The target is a cystatin domain-containing protein from Hyloidea.

Target sequence: MKLFVLFFTLITFCYCAVEEELIVPEVAHITGGWKALPLNSRKVINMVMLLQNTYNKNSNSLYWSKFTKVEEASVQVTNGISYRFTVIVEPTGCLKEEDFKNCKTPGFDDIPVEKCHYVLREMAPKFKPVIIGKACEQM

Starting minibinder sequence: DSDLEFFIALMEADAEPPPDLFASLLRRYIEAAREEGDDEEADETARQLKLYERFLERNGGDRRAAARDARRRYGQ

In silico complex, binder last:
């Protein structure tokens, strides 16, 4: 009984560690570097909006959060296209029943701002962006 | 011209060894965009592929030299 409980607990801890530390799979003989992207490009703006919508959709909060800053965007090309984003996530005082675009109410003082790191990948045949990594830290 | 800068960054981020797979990746991307009905994205990517092919030709098929050439001419 206790040995099996410890084993399950260790497996759970391993899964949690793996979830926080995601590695983008690459073709074995491809080692390209990451290159910085212009933050005001259409593609970066669209992908950041996708991430923001996904953050709010998956959040248990009753309130909207806004991505107020993109600190970094970079790309790596392999047998697909991988992207990294670092964003600042600020809570709002606007309920999700309200229109996101018109939300100007600041968040409550006890809700921290977060810095989130994302990895997205686009692969054939559809090239639909898939989030393959997310790690957020309180600021 | 932030979209051109974006594409030059893709050229610089291309790490595929021979054979050149980047052009085939872009062609598949164009096909996917057209299938989704996003002709604007497909047309823009098609223009970028032509630009890439011109820089390759200018640089004797050397992908790294093509990326450096594109960066130099764009003025960073």
């Amino acid at each position: 009984m206790k040995l099996f409980v410890l084993f399950f607990t260790l497996i759970t801890f391993c899964y949690c560690a793996v979830e926080e530390e995601l590695i983008v799979p690459e073709v074995a003989h491809i080692t390209g570097g990451w290159k910085a992207l212009p933050l005001n490009s259409r593609k970066v703006i669209n992908m950041v909006m996708l991430l923001q919508n996904t953050y709010n959709k998956n959040s248990n909060s009753l309130y909207w959060s806004k991505f107020t800053k993109v600190e970094e965007a970079s790309v790596q090309v392999t047998n697909g296209i991988s992207y990294r984003f670092t964003v600042i996530v600020e809570p709002t005082g606007c309920l999700k029943e309200e229109d996101f675009k018109n939300c100007k109410t600041p968040g409550f003082d006890d809700i921290p701002v977060e810095k989130c790191h994302y990895v997205l990948r686009e692969m054939a045949p559809k090239f639909k962006p898939v989030i393959i990594g997310k790690a957020c830290e309180q600021m | 011209d932030s979209d051109l800068e974006f594409f030059i960054a893709l050229m610089e981020a291309d790490a595929e060894p021979p054979p050149d797979l980047f052009a085939s990746l872009l062609r598949r991307y164009i096909e996917a965009a057209r299938e989704e009905g996003d002709d604007e994205e497909a047309d823009e990517t098609a223009r970028q592929l032509k630009l890439y092919e011109r820089f390759l030709e200018r640089n004797g098929g050397d992908r790294r030299a093509a990326a450096r050439d594109a960066r130099r001419r764009y003025g960073q």

All structures and outcomes below are computed predictions, and none has been tested experimentally.

## Variant 1: positions 29 and 36

Tyrosine 29 to lysine with glutamate 36 to aspartate: a better predicted binder than the starting design. In binder helix 2, Tyr29 hydrogen-bonds to target Lys43 and rests against target Phe127. Lys29 keeps the Phe127 contact and forms a salt bridge with target Glu122, despite lying near the like-charged Lys43. Asp36 pairs with target Lys128, whereas Glu36 has no stable partner. Binder Asp3 gains contact with target Arg42, while binder Glu41 loses its salt bridge to that residue. The new charge pairs plausibly explain the gain, though neither substitution is tested alone. This variant becomes the template, the best design so far, on which subsequent substitutions are made.

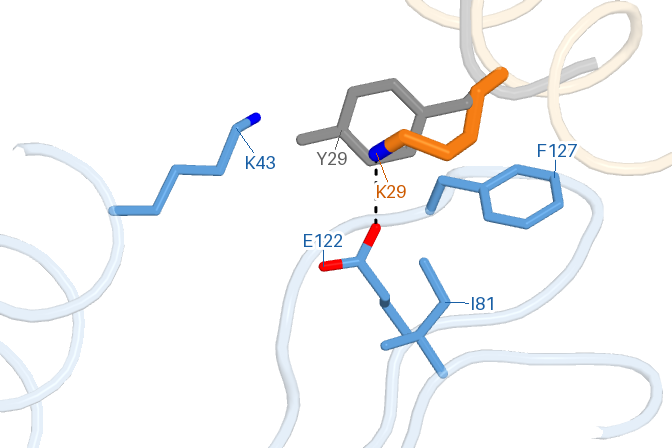
Tyrosine 29 to lysine, with the old side chain in gray, the new one in orange, and target Lys43, Ile81, Glu122 and Phe127 in blue. Only one of the repeated predictions is pictured each time, with dashes for its possible hydrogen bonds; only those that persist from model to model count as bonds in the text.

## Variant 2: position 6

The substitution of phenylalanine 6 to valine is predicted to be affinity-reducing. Phe6, in binder helix 1, sits in a largely hydrophobic pocket lined by target Leu37, Pro38, Ser41, Lys43, Val44 and Tyr83. With Val6, the binder cannot be placed reliably on the target. Valine is also hydrophobic but is probably too small to fill this space. The template keeps Phe6.

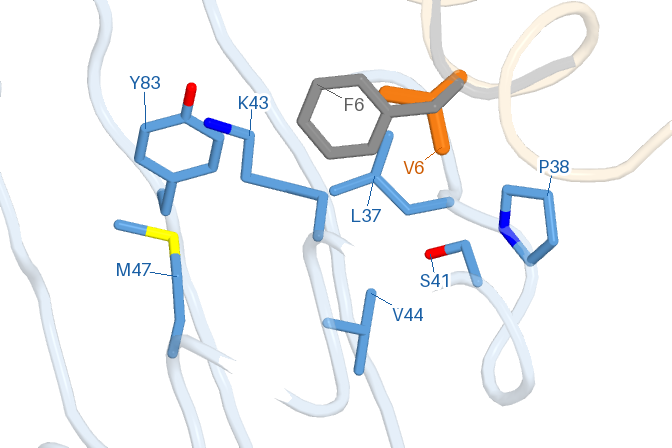
Phenylalanine 6 to valine, among target Leu37, Pro38, Val44, Met47 and Tyr83.

## Variant 3: position 29

There is reason to expect that lysine 29 to tryptophan makes binding weaker. Binder Lys29 pairs with target Glu122 and touches target Phe127, while the tryptophan variant yields no dependable binding geometry. A neutral indole cannot form the salt bridge, and its bulk may also fit poorly. Lys29 stays.

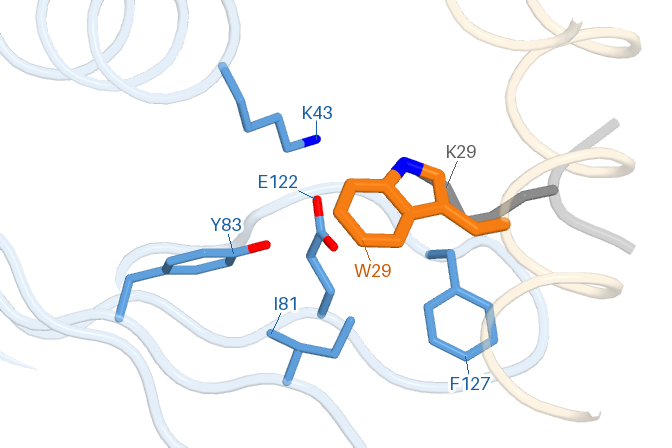
Lysine 29 to tryptophan, with target Lys43, Tyr83, Glu122 and Phe127.

## Variant 4: position 2

Per the model, changing serine 2 to proline moves binding upward relative to the template. Ser2, at the start of binder helix 1, contacts target Asn40 and Ser41 and hydrogen-bonds to the Asn40 backbone. Pro2 touches the same residues without the hydrogen bond, so the contacts do not explain the gain. Proline often suits the first turn of a helix and may stiffen this end. Pro2 is carried forward.

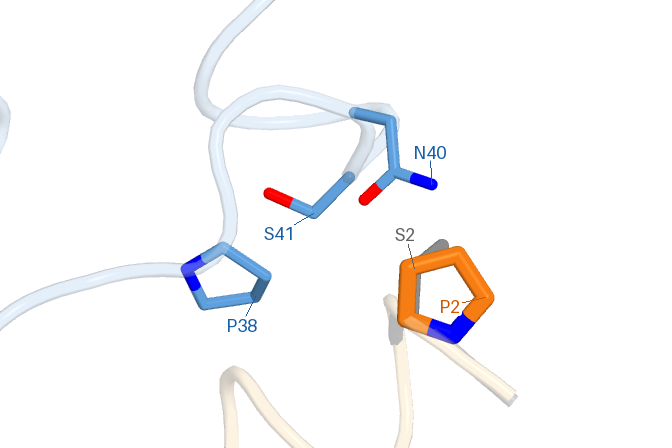
Serine 2 to proline, beside target Pro38, Asn40 and Ser41.

## Variant 5: position 28

Introduced into the template, arginine 28 to phenylalanine produces a loss in predicted binding. Both side chains reach from binder helix 2 to target Phe127, and no change in contacts accounts for the loss. An aromatic neighbor on the target does not guarantee a benefit from adding a ring to the binder. Arg28 is retained.

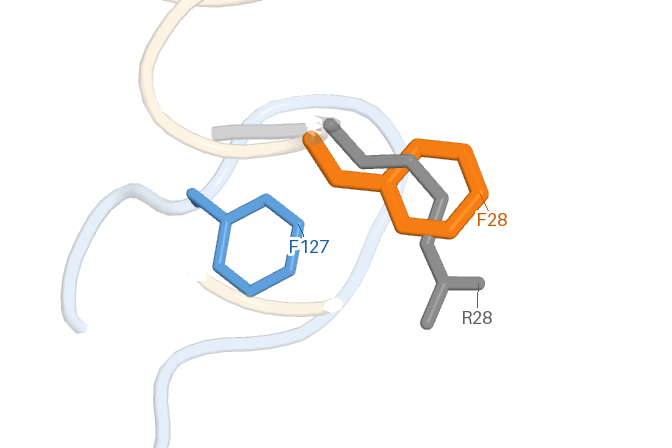
Arginine 28 to phenylalanine, next to target Phe127.

## Variant 6: position 5

Carrying glutamate 5 to aspartate, the binder is predicted to bind better than the template. Either residue in binder helix 1 lies against target Pro38. The substitution preserves the negative charge and shortens the side chain by one methylene group, but the contacts reveal no cause for the improvement. Asp5 enters the template.

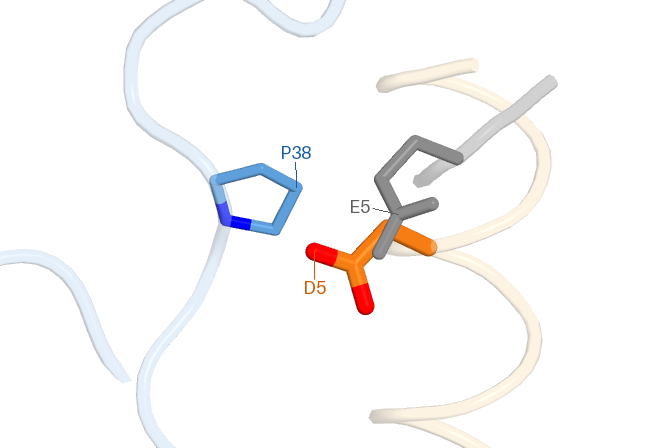
Glutamate 5 to aspartate, next to target Pro38.

## Variant 7: position 16

Glutamate 16 to aspartate: a better binder in the prediction. In the template, Glu16 at the end of binder helix 1 contacts target Thr78, whereas the shorter Asp16 only grazes target Val77. Since direct contact diminishes, the benefit may come from the local conformation where the helix turns into a loop. Asp16 is carried forward.

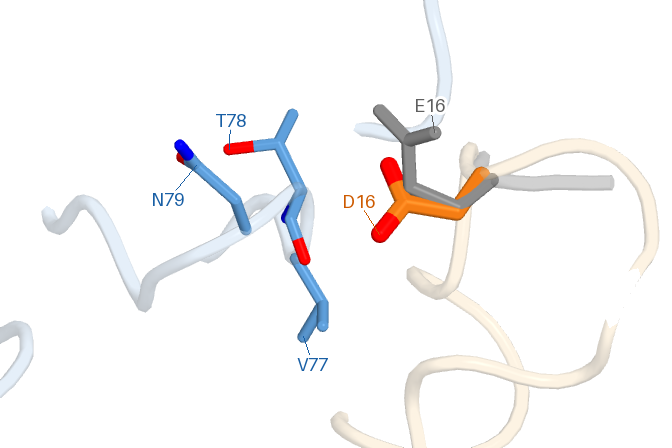
Glutamate 16 to aspartate, near target Val77, Thr78 and Asn79.

## Variant 8: positions 14 and 28

Together, aspartate 14 to glutamate and arginine 28 to glutamate are computed to be affinity-reducing. In binder helix 1, Glu14 reaches target Val77 more fully than Asp14 does, and in helix 2, Glu28 preserves the contact with target Phe127. Packing is lost between binder Asp3 and target Arg42 and between binder Ala13 and target Gln76. These losses suggest a shift in how helix 1 sits, but the effect cannot be assigned to either substitution. Neither is kept.

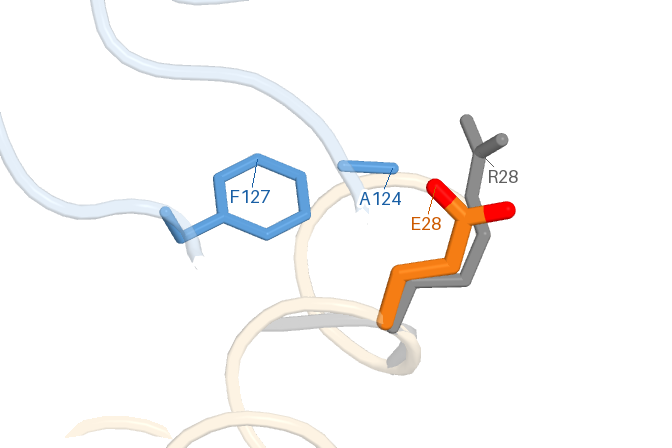
Arginine 28 to glutamate, with the old binder laid onto the new pose, near target Ala124 and Phe127.

## Variant 9: position 25

Leucine 25 to glutamate is expected to make binding much weaker. Leu25, in binder helix 2, nestles against target Asn79, Gly80, Ile81 and Phe127, of which Glu25 retains only Phe127. Binder Ala13 and Phe22 also lose their contacts with target Gln76 and Val77, respectively, and binder Glu41 loses a salt bridge with target Lys43. A carboxylate is costly to strip of water and probably cannot settle on this mostly nonpolar patch, disturbing the wider interface. Leu25 stays.

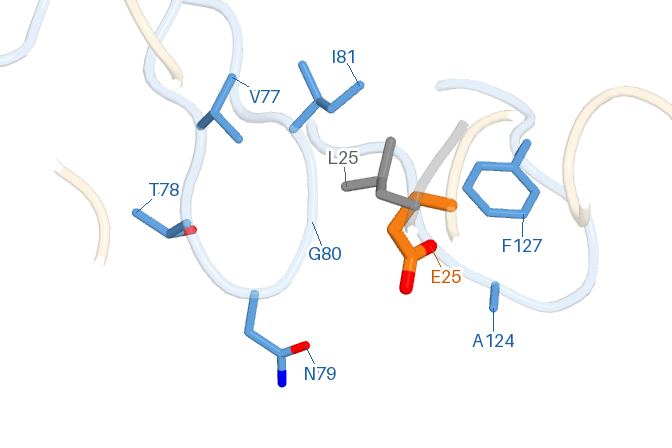
Leucine 25 to glutamate, with target Val77, Asn79, Gly80, Ile81 and Phe127.

## Variant 10: positions 6 and 28

After phenylalanine 6 to glutamate and arginine 28 to alanine, modelled binding moves sharply downward. In the template, binder Phe6 fills its pocket, which here also includes target Met47, and binder Arg28 leans on target Phe127. The variant has no trustworthy placement from which to read new contacts. Putting a charge in the hydrophobic pocket is a likely cause, consistent with the sensitivity of position 6 to valine, although Ala28 may contribute. The template is unchanged.

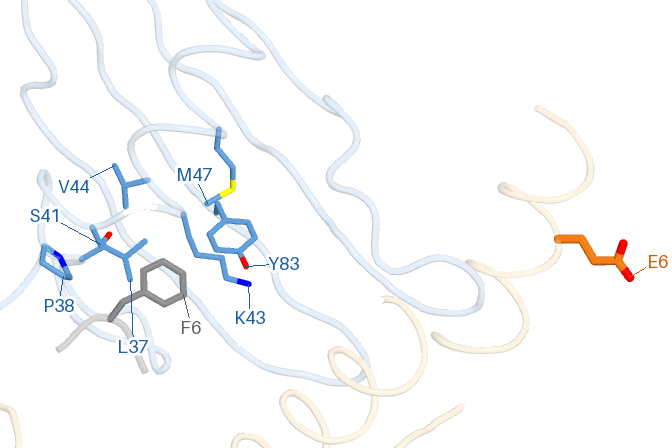
Phenylalanine 6 to glutamate, with the variant laid onto the earlier design's pose, among target Leu37, Pro38, Val44, Met47 and Tyr83.

## Variant 11: position 25

Placed in the template, leucine 25 to phenylalanine produces a computed loss in binding. Binder Phe25 still touches target Gly80, Ile81 and Phe127 but no longer reaches Asn79. Binder Ala15 loses a backbone hydrogen bond with target Val77, and binder Ala13 and Ala32 separate from target Gln76 and Lys126, respectively. A new salt bridge between binder Asp38 and target Lys128 apparently does not compensate. Taken with the glutamate result, this suggests that the site depends on shape as well as hydrophobicity. Leu25 is retained.

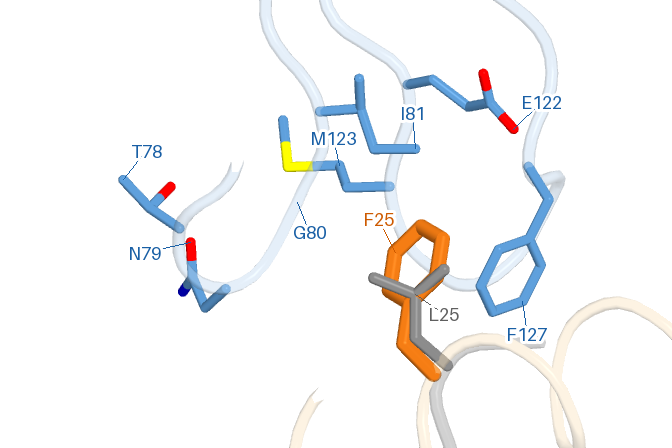
Leucine 25 to phenylalanine, with target Asn79, Gly80, Ile81 and Phe127.

## Variant 12: position 17

With proline 17 to serine, the binder is expected to bind better than the template. Pro17, in the loop after binder helix 1, makes no persistent target contact, whereas Ser17 lies against target Val77. Binder Ala13 also gains packing against Val77, and binder Asp16 meets target Gly33. In exchange, binder Ala13 and Ala15 lose backbone hydrogen bonds to Val77, and binder Glu41 loses its salt bridge with target Lys43. Removing the proline ring may free the loop to fit the surface, though these mixed changes leave the cause uncertain. Ser17 joins the template.

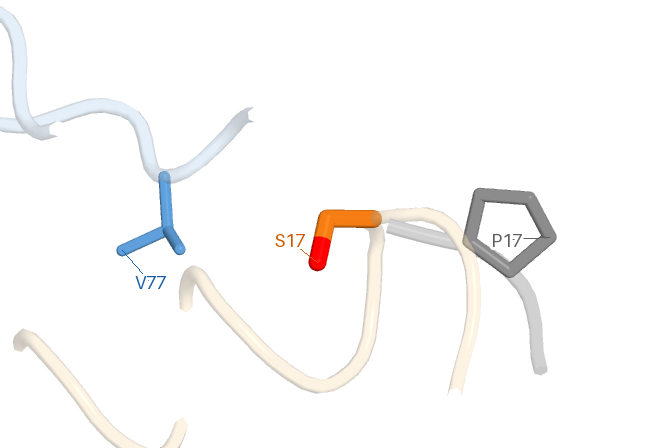
Proline 17 to serine, with the old binder laid onto the new pose, beside target Val77.

## Variant 13: position 14

Aspartate 14 to proline: a worse predicted binder. Binder Pro14 presses against target Val77, which Asp14 only brushes. Binder Leu10 also gains contact with Val77, while binder Asp16 loses target Gly33. Unlike position 2, position 14 lies well past the first turn of helix 1, where proline removes a backbone hydrogen-bond donor and may distort the helix. Asp14 stays.

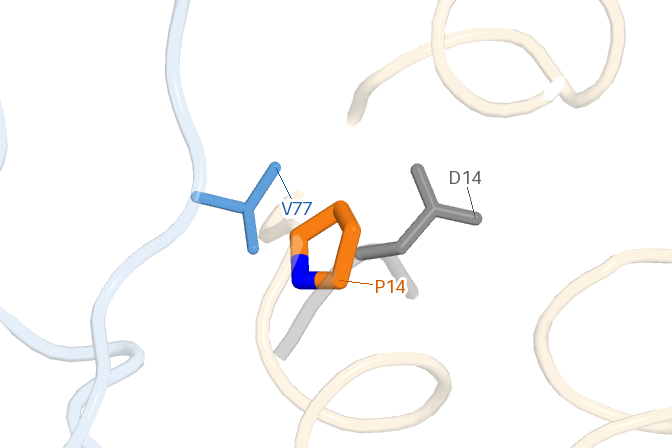
Aspartate 14 to proline, beside target Val77.

## Variant 14: position 28

Arginine 28 to aspartate is predicted to be roughly affinity-neutral. Binder Asp28 touches target Phe127, as Arg28 does, so a positive charge appears unnecessary here. Charge reversal alone is therefore a doubtful explanation for variant 8, although both the template and the acidic side chain differ. The template keeps Arg28.

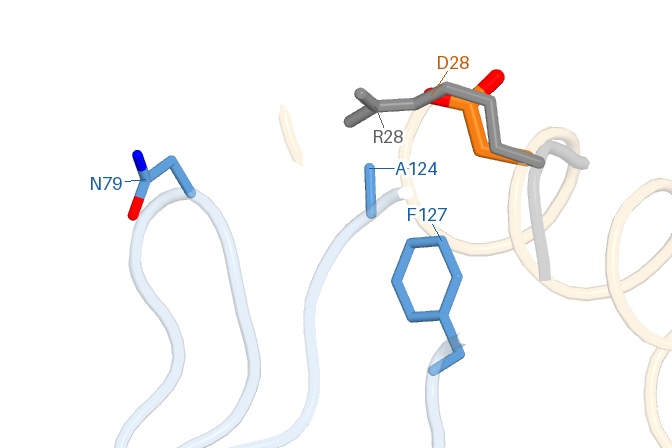
Arginine 28 to aspartate, with target Asn79, Ala124 and Phe127.

## Variant 15: position 21

There is reason to expect that leucine 21 to serine makes binding neither appreciably stronger nor weaker. Leu21, in binder helix 2, only skims target Thr78, and Ser21 has no consistent target partner. Binder Asp14 gains contact with target Val77 as binder Asp16 loses target Gly33. This leucine seems peripheral, in contrast to Leu25 one turn away. The substitution is not adopted.

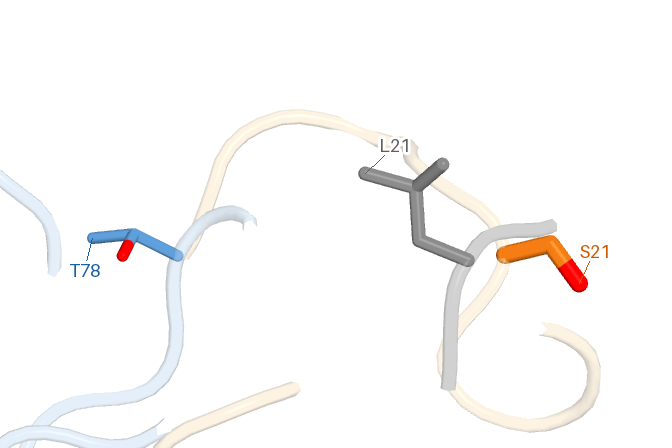
Leucine 21 to serine, near target Thr78.

## Variant 16: position 10

Per the model, binding after leucine 10 to valine stays about level with the template. Leu10, in binder helix 1, contacts target Val75 and Ile81, while the shorter Val10 reaches only Val75. Binder Phe22 picks up Ile81 and binder Asp14 gains target Val77, as binder Ala13 and Asp16 lose target Val77 and Gly33, respectively. Neighboring residues may thus compensate for the smaller side chain. Leu10 is retained.

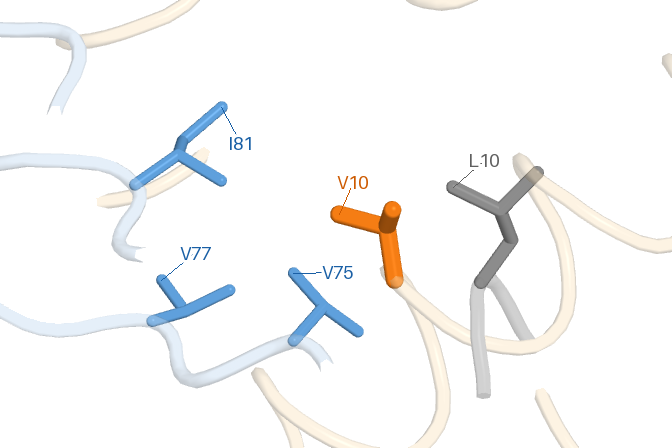
Leucine 10 to valine, with target Val75, Val77 and Ile81.

## Variant 17: position 5

Introduced into the template, aspartate 5 to glutamate produces essentially no net change in predicted binding. Both binder residues again contact target Pro38. This substitution reverses variant 6, so the earlier advantage of aspartate may depend on the surrounding sequence or reflect variation between predictions. Asp5 stays.

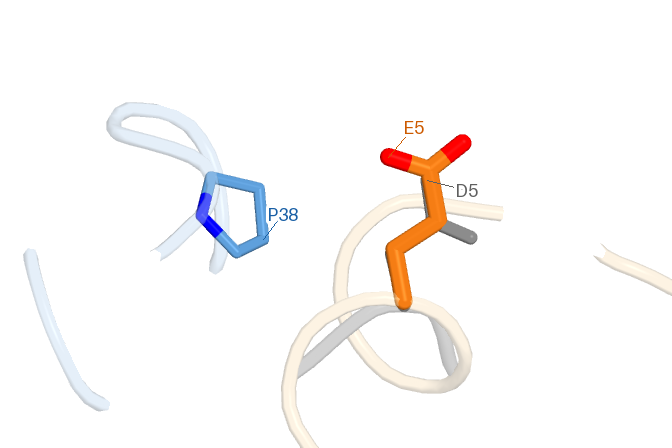
Aspartate 5 to glutamate, next to target Pro38.

## Final design

The best design overall is variant 12, which is predicted to bind far better than the starting design. It carries serine 2 to proline, glutamate 5 to aspartate, glutamate 16 to aspartate, proline 17 to serine, tyrosine 29 to lysine and glutamate 36 to aspartate, and its interface is modelled with confidence.

Final sequence: DPDLDFFIALMEADADSPPDLFASLLRRKIEAAREDGDDEEADETARQLKLYERFLERNGGDRRAAARDARRRYGQ

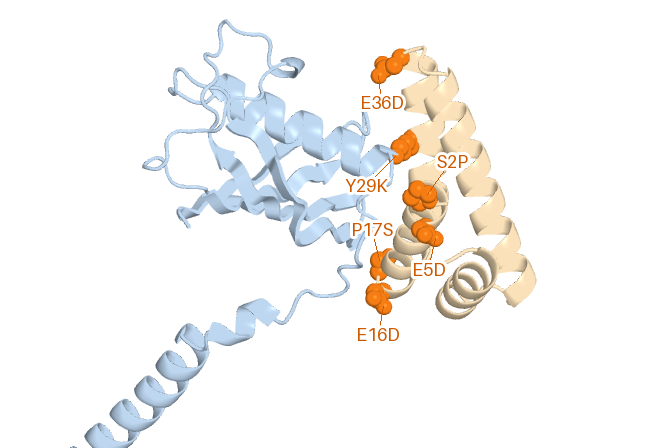
The final complex, with the target in pale blue, the binder in pale orange, and side chains that differ from the start as orange spheres.

## What the predictions favor

The predictions favor hydrophobic anchors of suitable size at binder positions 6 and 25. Phenylalanine suits position 6, in the pocket around target Leu37, Val44, Met47 and Tyr83. Leucine suits position 25, against target Gly80, Ile81 and Phe127. Binder Leu10, Ala13 and Phe22 extend this nonpolar surface over target Val75, Val77 and Ile81, with valine tolerated at position 10.

Around these anchors, the favored design meets the target with complementary charges. Binder Lys29 and Asp36, beneficial when introduced together, pair with target Glu122 and Lys128. Binder Asp3 and Glu44 both pair with target Arg42, although their contributions are untested. Near the ends of helix 1, the predictions prefer proline at position 2, aspartate at 16 and serine at 17. Position 5 accepts either acidic residue in the final design, position 21 tolerates serine, and position 28 tolerates aspartate.

The predictions argue against a small or charged side chain at position 6 (the latter tested only in combination), glutamate or a bulky ring at 25, phenylalanine at 28, tryptophan at 29, and proline within the helix at 14.